Substitutions in a nanobody modelled against a CENP-V/GFA domain protein

The target was a CENP-V/GFA domain-containing protein from Gammaproteobacteria, and the sequence used may represent a single domain of it. The site combined strands bearing several aromatic side chains with loops rich in charged residues.

Target sequence: MELSCHCGNVKITVAHSPEALTSCNCSTCNRYGSLWGYYTPNQVQLSFITDIAGTSVPATKAYRWGEEYIEFHHCQSCGCLTHYVTTDKVPDAKYGINFRMAPITKMKDIKVRHFDGADSWKYLD

Starting nanobody (VHH) sequence: QLQLVESGGGLVQAGGSMRLSCAASRNLREPPMGWHRQAPGKQRELVAKIFKKSTDYADSVKGRFTISRDNTKNTVYLQMNSLKVEDTAVYYCAAMFTPDPSYYWGQGTQVTVSS

Backbone model:
């Protein structure tokens, strides 16, 4: 399955469609409105159509908060939140892919589960 | 690299009590922590988890087991009371960094409950 930011500069290929997407209510995820699919690094291929010419500026910009266990990535051109990745503070690497970047026709068959990341750390449905 | 070290396991008579400890090699004040167990021939199952002030327990241990955390010692505890033979298992400490069911595990400690 292929996903992309709005401008097409950040492309994401995942090895399989998720069984369900996660809508988390923590402070950051609530503001992003993100729908997470979870993957290991070998299940995700990131590619960039273009970099900003004549600079060393990365195709995405990272944002970290709190204890900095994960970092959120945004396309430098269009600002879309494309994914997060675990930082070096976490033993195992994990990706959260924002399925808001998926074609909307691919989304209709994937259920969304609501996760209480703000208080109880469990799914509510 | 994070290490989780379980201790406090051993042999106990049914009806007895035991406390397990899970010490972390680094400060883990915020991630959800939990205990899982695996009896011979069975799949690993959640026993208890703690996140902030919220705790959750498997139905089979509710009222008998209590999870707690001491952030000053980077340690999570499982107090096990009114132990039954069915509680015999290897008990694993776990840290969770995402909602994905994949956990970082300790090495495990054996709990054996004799009749």
């Amino acid at each position: 399955m292929e996903l992309s930011c709005h401008c097409g500069n950040v492309k994401i290929t995942v090895a399989h469609s998720p069984e369900a997407l996660t809508s988390c209510n923590c402070s950051t995820c609530n503001r992003y409105g993100s729908l997470w699919g979870y993957y290991t690094p070998n299940q995700v291929q990131l590619s960039f159509i273009t970099d900003i010419a004549g600079t060393s500026v990365p195709a995405t910009k990272a944002y970290r908060w709190g204890e900095e266990y994960i970092e959120f990535h945004h396309c430098q051109s269009c600002g879309c939140l494309t994914h997060y990745v675990t930082t070096d503070k976490v033993p195992d690497a994990k990706y959260g892919i924002n399925f808001r970047m998926a074609p909307i026709t691919k989304m209709k068959d994937i259920k969304v589960r609501h996760f209480d990341g703000a208080d109880s750390w469990k799914y509510l449905d | 690299q994070l290490q989780l070290v379980e201790s406090g396991g051993g042999l106990v008579q049914a009806g007895g009590s035991m406390r397990l400890s899970c010490a972390a090699s680094r400060n883990l004040r915020e991630p959800p922590m939990g205990w899982h167990r695996q009896a011979p021939g069975k799949q690993r199952e959640l026993v208890a988890k703690i996140f902030k002030k919220s705790t959750d327990y498997a139905d089979s241990v509710k009222g008998r087991f209590t999870i707690s955390r001491d952030n000053t010692k980077n340690t999570v505890y499982l107090q096990m009371n009114s132990l039954k033979v069915e509680d015999t298992a290897v008990y694993y400490c776990a840290a969770m960094f995402t909602p994905d069911p994949s956990y970082y595990w300790g090495q495990g400690t054996q709990v054996t409950v004799s009749s």

All structures and outcomes described here were computed, and none was measured in an assay. Residues are numbered sequentially along each chain, without an antibody numbering scheme. Each trial altered the best design so far, called the reference, and was ranked against it. In the starting model, the binder's CDR1 loop lay against target Glu67 and Tyr69, and CDR2 followed the target from Ala118 to Trp121. CDR3 reached across a surface that included target Tyr38, Tyr84 and Val90.

The first trial changed Asn27 to Ile in CDR1, where the asparagine had made no steady contact with the target. For this substitution, predicted binding was about level, and the reference was kept. Ile27 formed a hydrogen bond to target Tyr69 through its backbone, an interaction that does not call for any particular side chain.

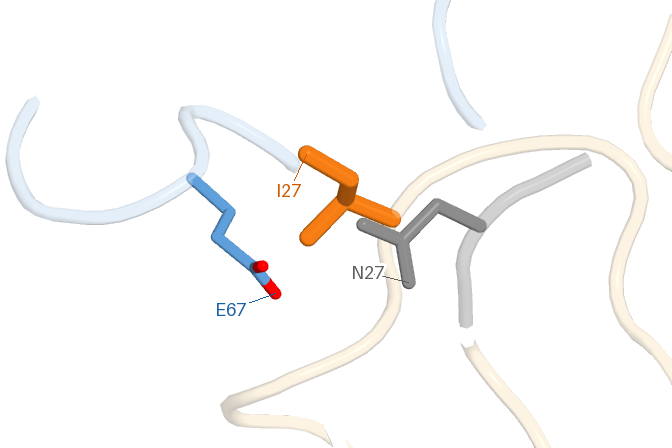
Binder Asn27 to Ile is shown near target Glu67, with the old side chain gray, the new one orange and target residues blue, as in all the close-ups. These views use one predicted model apiece and draw its polar contacts as dashes; some don't hold up in repeat predictions, and the text doesn't count them.

The second trial combined Arg26 to Trp with Pro32 to Glu in CDR1. The arginine had grazed target Lys89, and the proline had rested on target Trp121. The computed verdict was an impaired binder. Trp26 only brushed target Tyr69, Glu32 stayed against Trp121, and binder Pro31 lost its packing on Tyr69. Holding a carboxylate against an indole ring may have been costly, although neither substitution was tested alone.

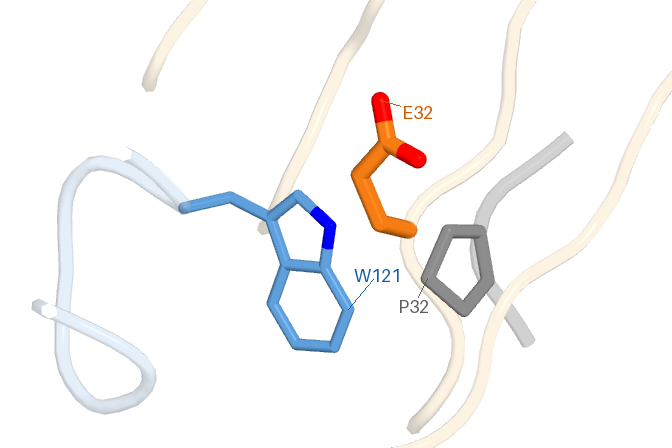
Binder Pro32 to Glu is shown beside target Trp121.

The third trial changed Phe97 to Val in CDR3, removing a ring that had lain against target Tyr69 and Val90. The variant's predicted affinity roughly matched that of the reference, which stayed in place. Valine kept the Tyr69 contact and gave up Val90, which the binder's N-terminal Gln1 now touched. An aromatic ring appeared dispensable at position 97.

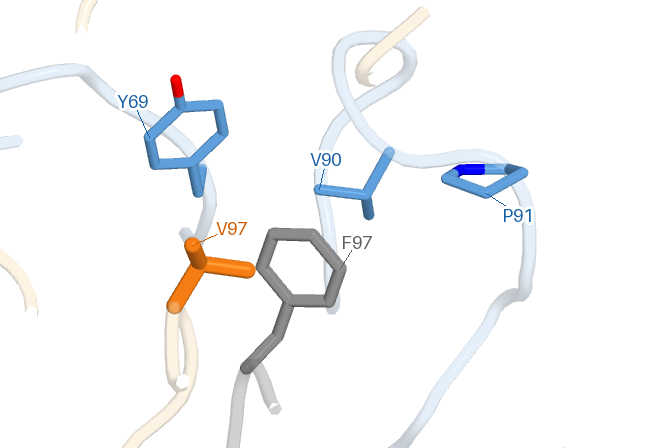
Binder Phe97 to Val is shown with target Tyr69, Val90 and Pro91.

The fourth trial changed Asp56 to Leu in CDR2, where the aspartate had made only glancing contact with target Lys122. Of the two designs, the better predicted binder was the reference. The leucine found no lasting partner on the target. Opposite charges attract even without close packing, so the aspartate had probably contributed more than its light contact suggested.

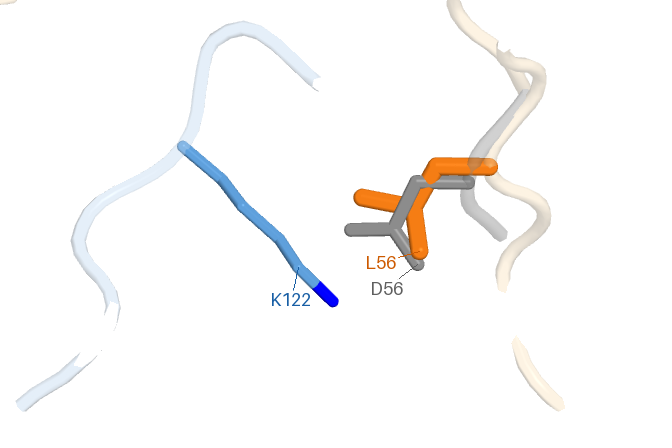
Binder Asp56 to Leu is shown near target Lys122.

The fifth trial paired Pro32 to Ile with Phe51 to Leu. Both original residues had leaned on target Trp121, and the phenylalanine, in CDR2, also on target Asp119. Following these substitutions, the nanobody was predicted to bind more weakly. Ile32 still met Trp121, but Leu51 lost it and scarcely reached Asp119. The binder shifted on the target, and CDR2 let go of target Ala118 and Ser120. Either the missing ring or the added bulk at position 32 could have unseated it.

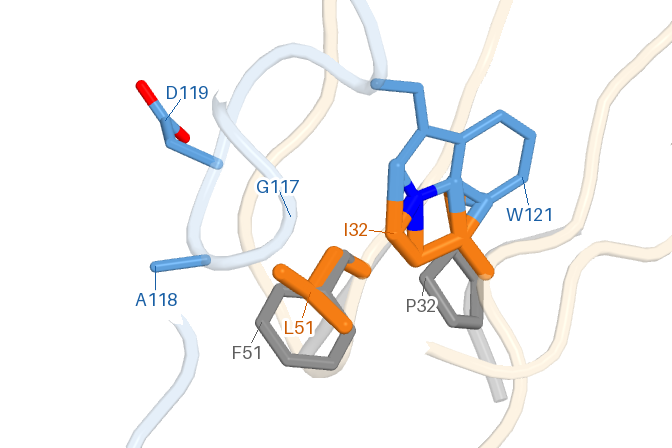
Binder Phe51 to Leu and Pro32 to Ile are shown with target Gly117, Ala118, Asp119 and Trp121, the old binder laid onto the new pose.

The sixth trial changed Pro31 to Phe in CDR1, where the proline had sat against target Tyr69. In the comparison with the reference, the predicted advantage went to the variant, and Phe31 was carried forward. The new ring touched both Tyr69 and Ile70 of the target, while binder Leu2 gained a hydrogen bond between its backbone and that of target Lys89. Broader nonpolar contact may have helped, as may freeing the loop from the backbone restraint of proline.

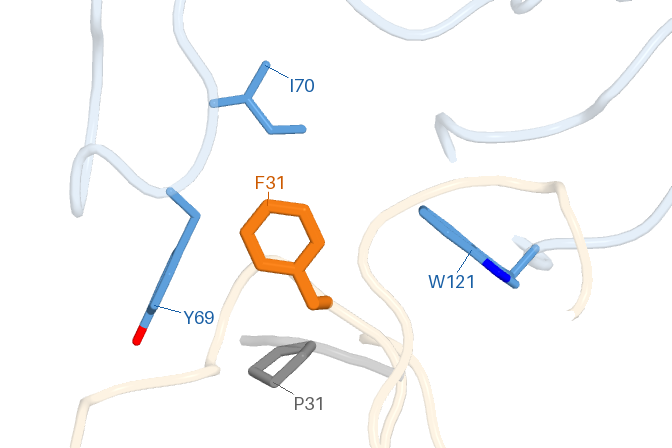
Binder Pro31 to Phe is shown with target Tyr69, Ile70 and Trp121.

The seventh trial made adjacent substitutions in CDR3, Met96 to Gln and Phe97 to Leu. The methionine had touched target Trp121, and the phenylalanine target Tyr69 and Val90. For this pair, predicted binding was higher, and the variant became the reference. Gln96 kept the packing against Trp121 and added a hydrogen bond to it, while Leu97 held the same partners as the ring it replaced. The new hydrogen bond was a plausible source of the gain, but the trial did not separate the two changes.

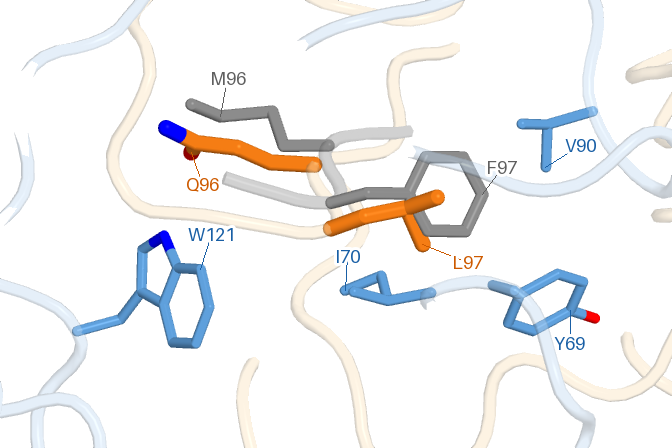
Binder Met96 to Gln and Phe97 to Leu are shown with target Tyr69, Ile70, Val90 and Trp121.

The eighth trial combined Lys49 to Phe in CDR2 with Leu97 to Phe in CDR3. The lysine had donated a hydrogen bond to the backbone of target Trp121, and the leucine had contacted target Tyr69 and Val90. The variant was judged a poorer binder in the prediction. Phe97 retained both contacts, whereas Phe49 could only pack against Trp121. The loss of the lysine's bond offered the simplest explanation, though position 97 may have shared the cost.

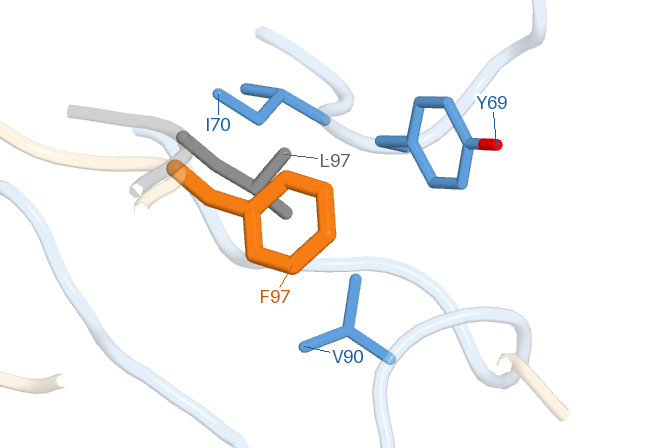
Binder Leu97 to Phe is shown with target Tyr69, Ile70 and Val90.

The ninth trial changed Pro99 to Leu in CDR3, where the proline had nestled among target Thr22, Tyr38 and Phe115. Predicted affinity fell sharply relative to the reference. The leucine lost Thr22, kept the two aromatic partners and reached target Cys24, Trp36 and Trp121, so a shortage of contact did not explain the result. More likely, the compact, rigid proline held CDR3 in a shape that suited this surface.

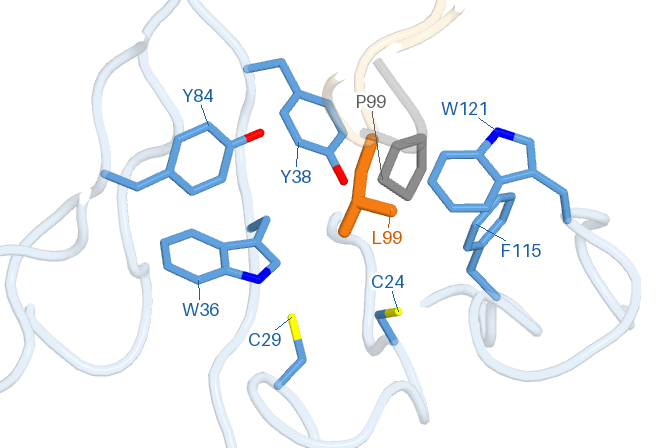
Binder Pro99 to Leu is shown among target Cys24, Trp36, Tyr38, Phe115 and Trp121.

The tenth trial joined Arg26 to Lys with Phe51 to Leu. The arginine had lain against target Tyr69 and the similarly charged Lys89, and the phenylalanine had covered target Gly117, Asp119 and Trp121. Of the two designs, the reference was by far the better predicted binder. Lys26 kept the arginine's packing partners, but Leu51 touched only target Ser120. The hydrogen bonds from binder Lys52 to target Ala118 and from binder Gln96 to target Trp121 also disappeared. Leucine at position 51 had again accompanied a disturbed CDR2, suggesting that the ring supported its neighbours.

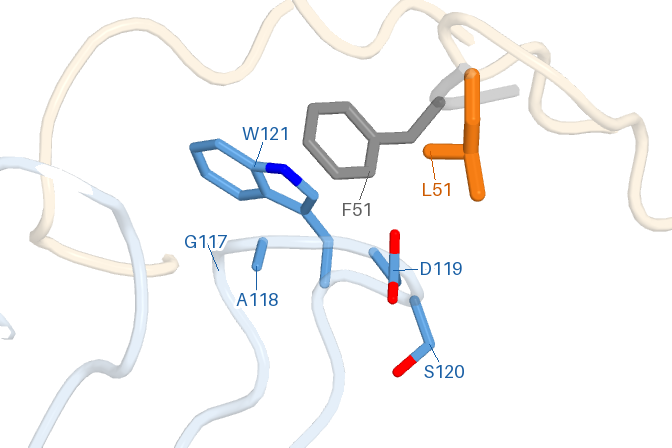
Binder Phe51 to Leu is shown along the target segment from Gly117 to Trp121.

The eleventh trial changed Pro32 to Ala, at the point where CDR1 met target Trp121. Following this substitution, the nanobody was expected to bind more strongly, and Ala32 entered the reference. Alanine preserved the contact, while binder Arg26 and Glu30 gained hydrogen bonds to the backbones of target Lys89 and Glu67, respectively. A small residue without proline's constraint may have let the loop settle. The larger glutamate and isoleucine had appeared in weaker designs, though each alongside another change.

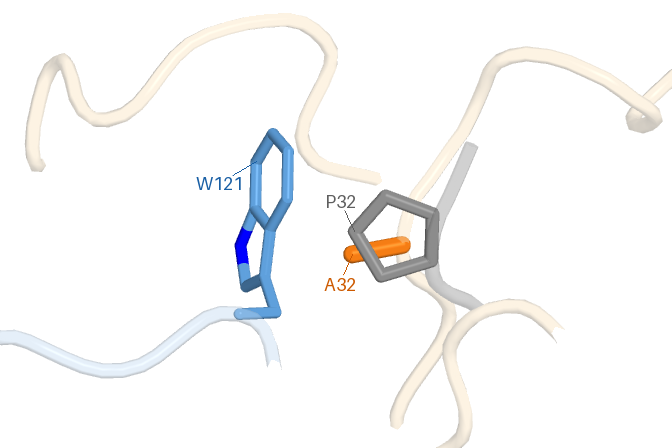
Binder Pro32 to Ala is shown beside target Trp121.

The twelfth trial combined Arg26 to Tyr with Lys52 to Tyr. The arginine had packed against target Tyr69 and Lys89 and bonded to the latter's backbone, and the CDR2 lysine had bonded to the backbone of target Ala118. The modelled verdict was impaired binding. Tyr26 kept the packing without the hydrogen bond, and Tyr52 hardly reached Ala118. Long, flexible donors were probably better able to find these backbone carbonyls, though the loss could not be assigned to either position.

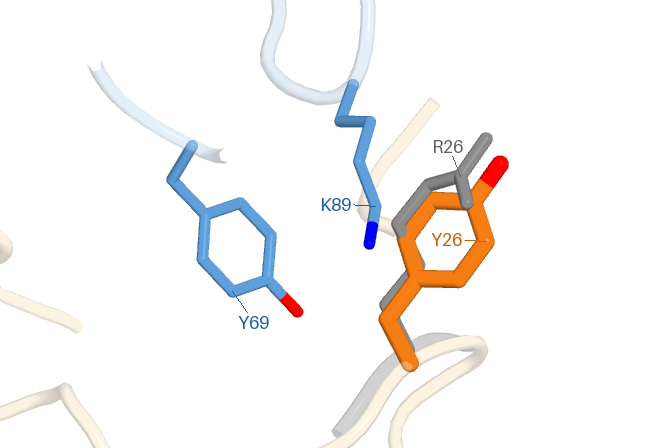
Binder Arg26 to Tyr is shown with target Tyr69 and Lys89.

The thirteenth trial paired Phe51 to Asn with Tyr104 to Val. The phenylalanine had spanned target Gly117, Asp119 and Trp121, and the CDR3 tyrosine target Val90, Pro91 and Lys94. Computed affinity dropped far below that of the reference. Asn51 still touched Trp121 and bonded to the backbone of Asp119, but Val104 retained only Pro91, and the binder's N-terminus lost hydrogen bonds to the same target loop. Removing two broad rings apparently cost much more than the new polar contact returned.

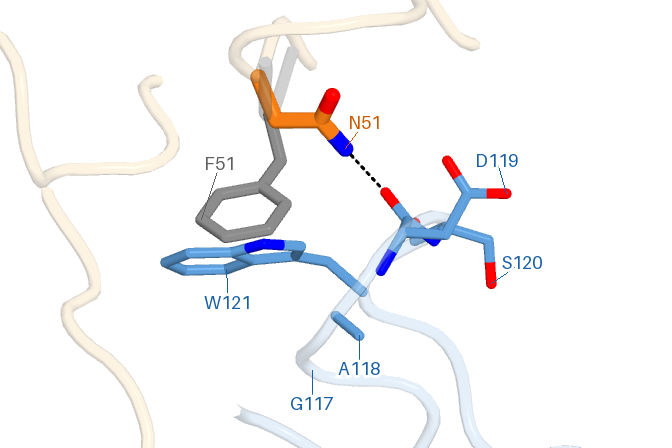
Binder Phe51 to Asn is shown along target Gly117 to Trp121.

The fourteenth trial combined Glu30 to Asp with Phe51 to His. The CDR1 glutamate had touched target Gly66 and Glu67, bonding to the backbone of Glu67 despite their like charges, and the phenylalanine had lain on target Gly117, Asp119 and Trp121. Against the reference, the predicted result was roughly a tie, and neither change was retained. Asp30 kept the backbone bond. His51 packed against Asp119 and Trp121 and bonded to the Asp119 backbone, consistent with a preference for a flat ring that need not be wholly nonpolar.

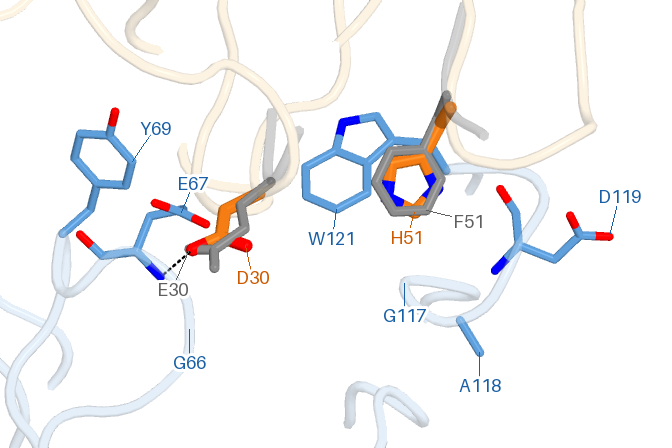
Binder Glu30 to Asp and Phe51 to His are shown with target Gly66, Glu67, Tyr69, Asp119 and Trp121.

The fifteenth trial changed Gln96 to Glu in CDR3, where the glutamine had both packed against and hydrogen-bonded to target Trp121. For this substitution, modelled binding was essentially steady, and the reference kept its glutamine. Glutamate preserved both interactions. The two side chains have nearly the same shape, and each offers an oxygen that could accept a hydrogen bond from the indole NH.

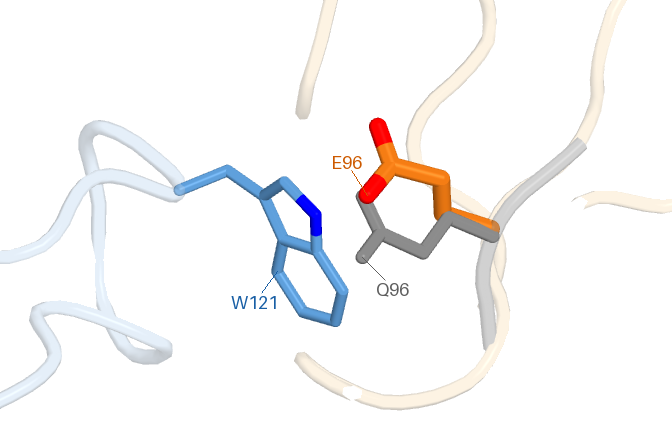
Binder Gln96 to Glu is shown beside target Trp121.

The sixteenth trial changed Gln96 to Leu, replacing the same partner of target Trp121. The prediction marked this variant as a severely impaired binder. Leucine packed against the indole but could not bond to it, and nearby binder Thr98 lost both its packing and its hydrogen bond with target Tyr84. Together with the glutamate result, this suggested that an acceptor at position 96 helped to hold CDR3 in register.

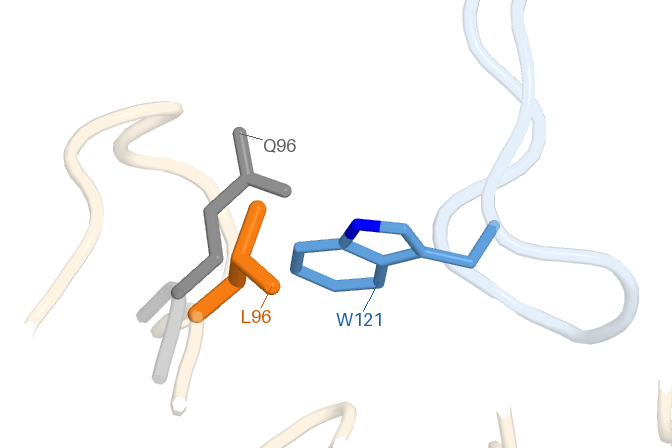
Binder Gln96 to Leu is shown beside target Trp121.

The seventeenth trial combined Leu97 to Phe with Asp100 to Pro in CDR3. The leucine had contacted target Tyr69 and Ile70, and the aspartate target Tyr38. Predicted affinity decreased relative to the reference. Phe97 kept only Ile70, and Pro100 remained on Tyr38. Between them, binder Thr98 lost its bond to target Tyr84 and binder Pro99 its contact with target Thr22. The bulkier ring, a second consecutive proline, or both may have distorted the loop.

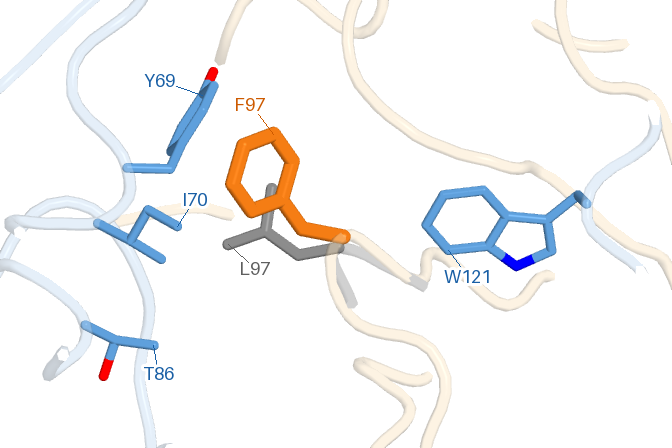
Binder Leu97 to Phe is shown with target Tyr69, Ile70, Thr86 and Trp121.

The eighteenth trial changed Phe31 to Val in CDR1, where the ring had been resting on target Tyr69. Of the two designs, neither was clearly the better predicted binder, and Phe31 remained. Valine maintained the contact with Tyr69. The earlier gain at this position therefore probably owed more to replacing proline with another nonpolar residue than to the aromatic ring itself.

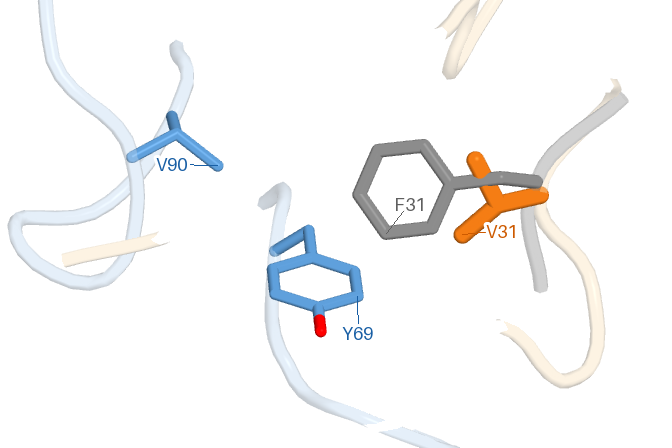
Binder Phe31 to Val is shown with target Tyr69 and Val90.

The nineteenth trial changed Asp100 to Glu, lengthening a CDR3 side chain that had lain against target Tyr38. Following this substitution, the nanobody was predicted to bind about as strongly as before, and the reference stood. Glutamate kept the same charge and the same partner, so the position seemed to have room for an extra methylene group.

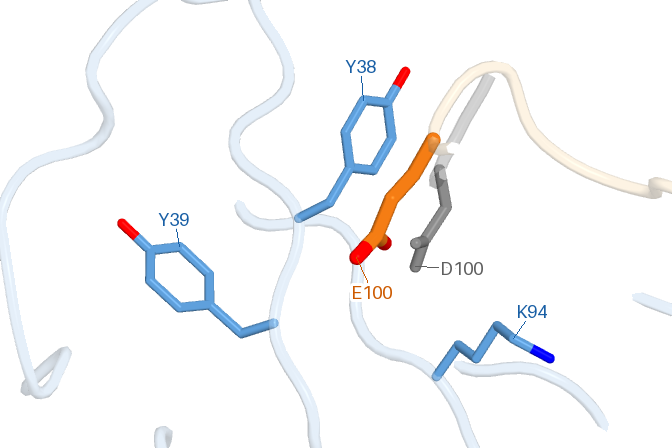
Binder Asp100 to Glu is shown with target Tyr38, Tyr39 and Lys94.

The best design of the series was the reference established in the eleventh trial, carrying Pro31 to Phe, Pro32 to Ala, Met96 to Gln and Phe97 to Leu. Its predicted binding ranked far above that of the start, and its interface was modelled with confidence.

Final nanobody sequence: QLQLVESGGGLVQAGGSMRLSCAASRNLREFAMGWHRQAPGKQRELVAKIFKKSTDYADSVKGRFTISRDNTKNTVYLQMNSLKVEDTAVYYCAAQLTPDPSYYWGQGTQVTVSS

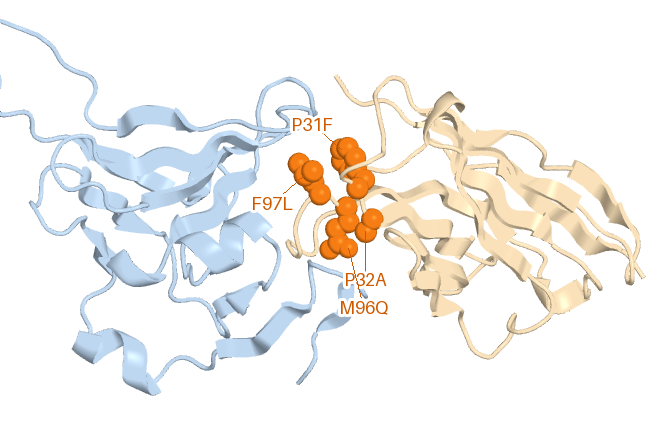
The whole final complex is shown with the target pale blue, the binder pale orange and the side chains that differ from the start as orange spheres.

The predictions favored a binder that surrounded target Trp121 with all three CDR loops. This meant a small side chain at binder position 32, a flat ring such as phenylalanine or histidine at 51, and a hydrogen-bond acceptor such as glutamine or glutamate at 96. They also favored proline at 99, against target Tyr38 and Phe115. Near target Tyr69, phenylalanine or valine served at binder position 31, and an aliphatic residue was sufficient at 97. At the rim, the favored design kept Asp56, which formed a salt bridge with target Lys122 in the final model. It also kept Arg26, Lys49 and Lys52 as donors to the target backbone, and Tyr104 over target Val90 and Pro91, although the evidence for these four binder residues, as for position 51, came only from paired substitutions.

Binder positions 27, 30 and 100 tolerated some change without predicted gain. The clearest substitutions to avoid were those that put leucine at 56, 96 or 99, where a nonpolar side chain did not make up for the charge, hydrogen bond or backbone shape it displaced.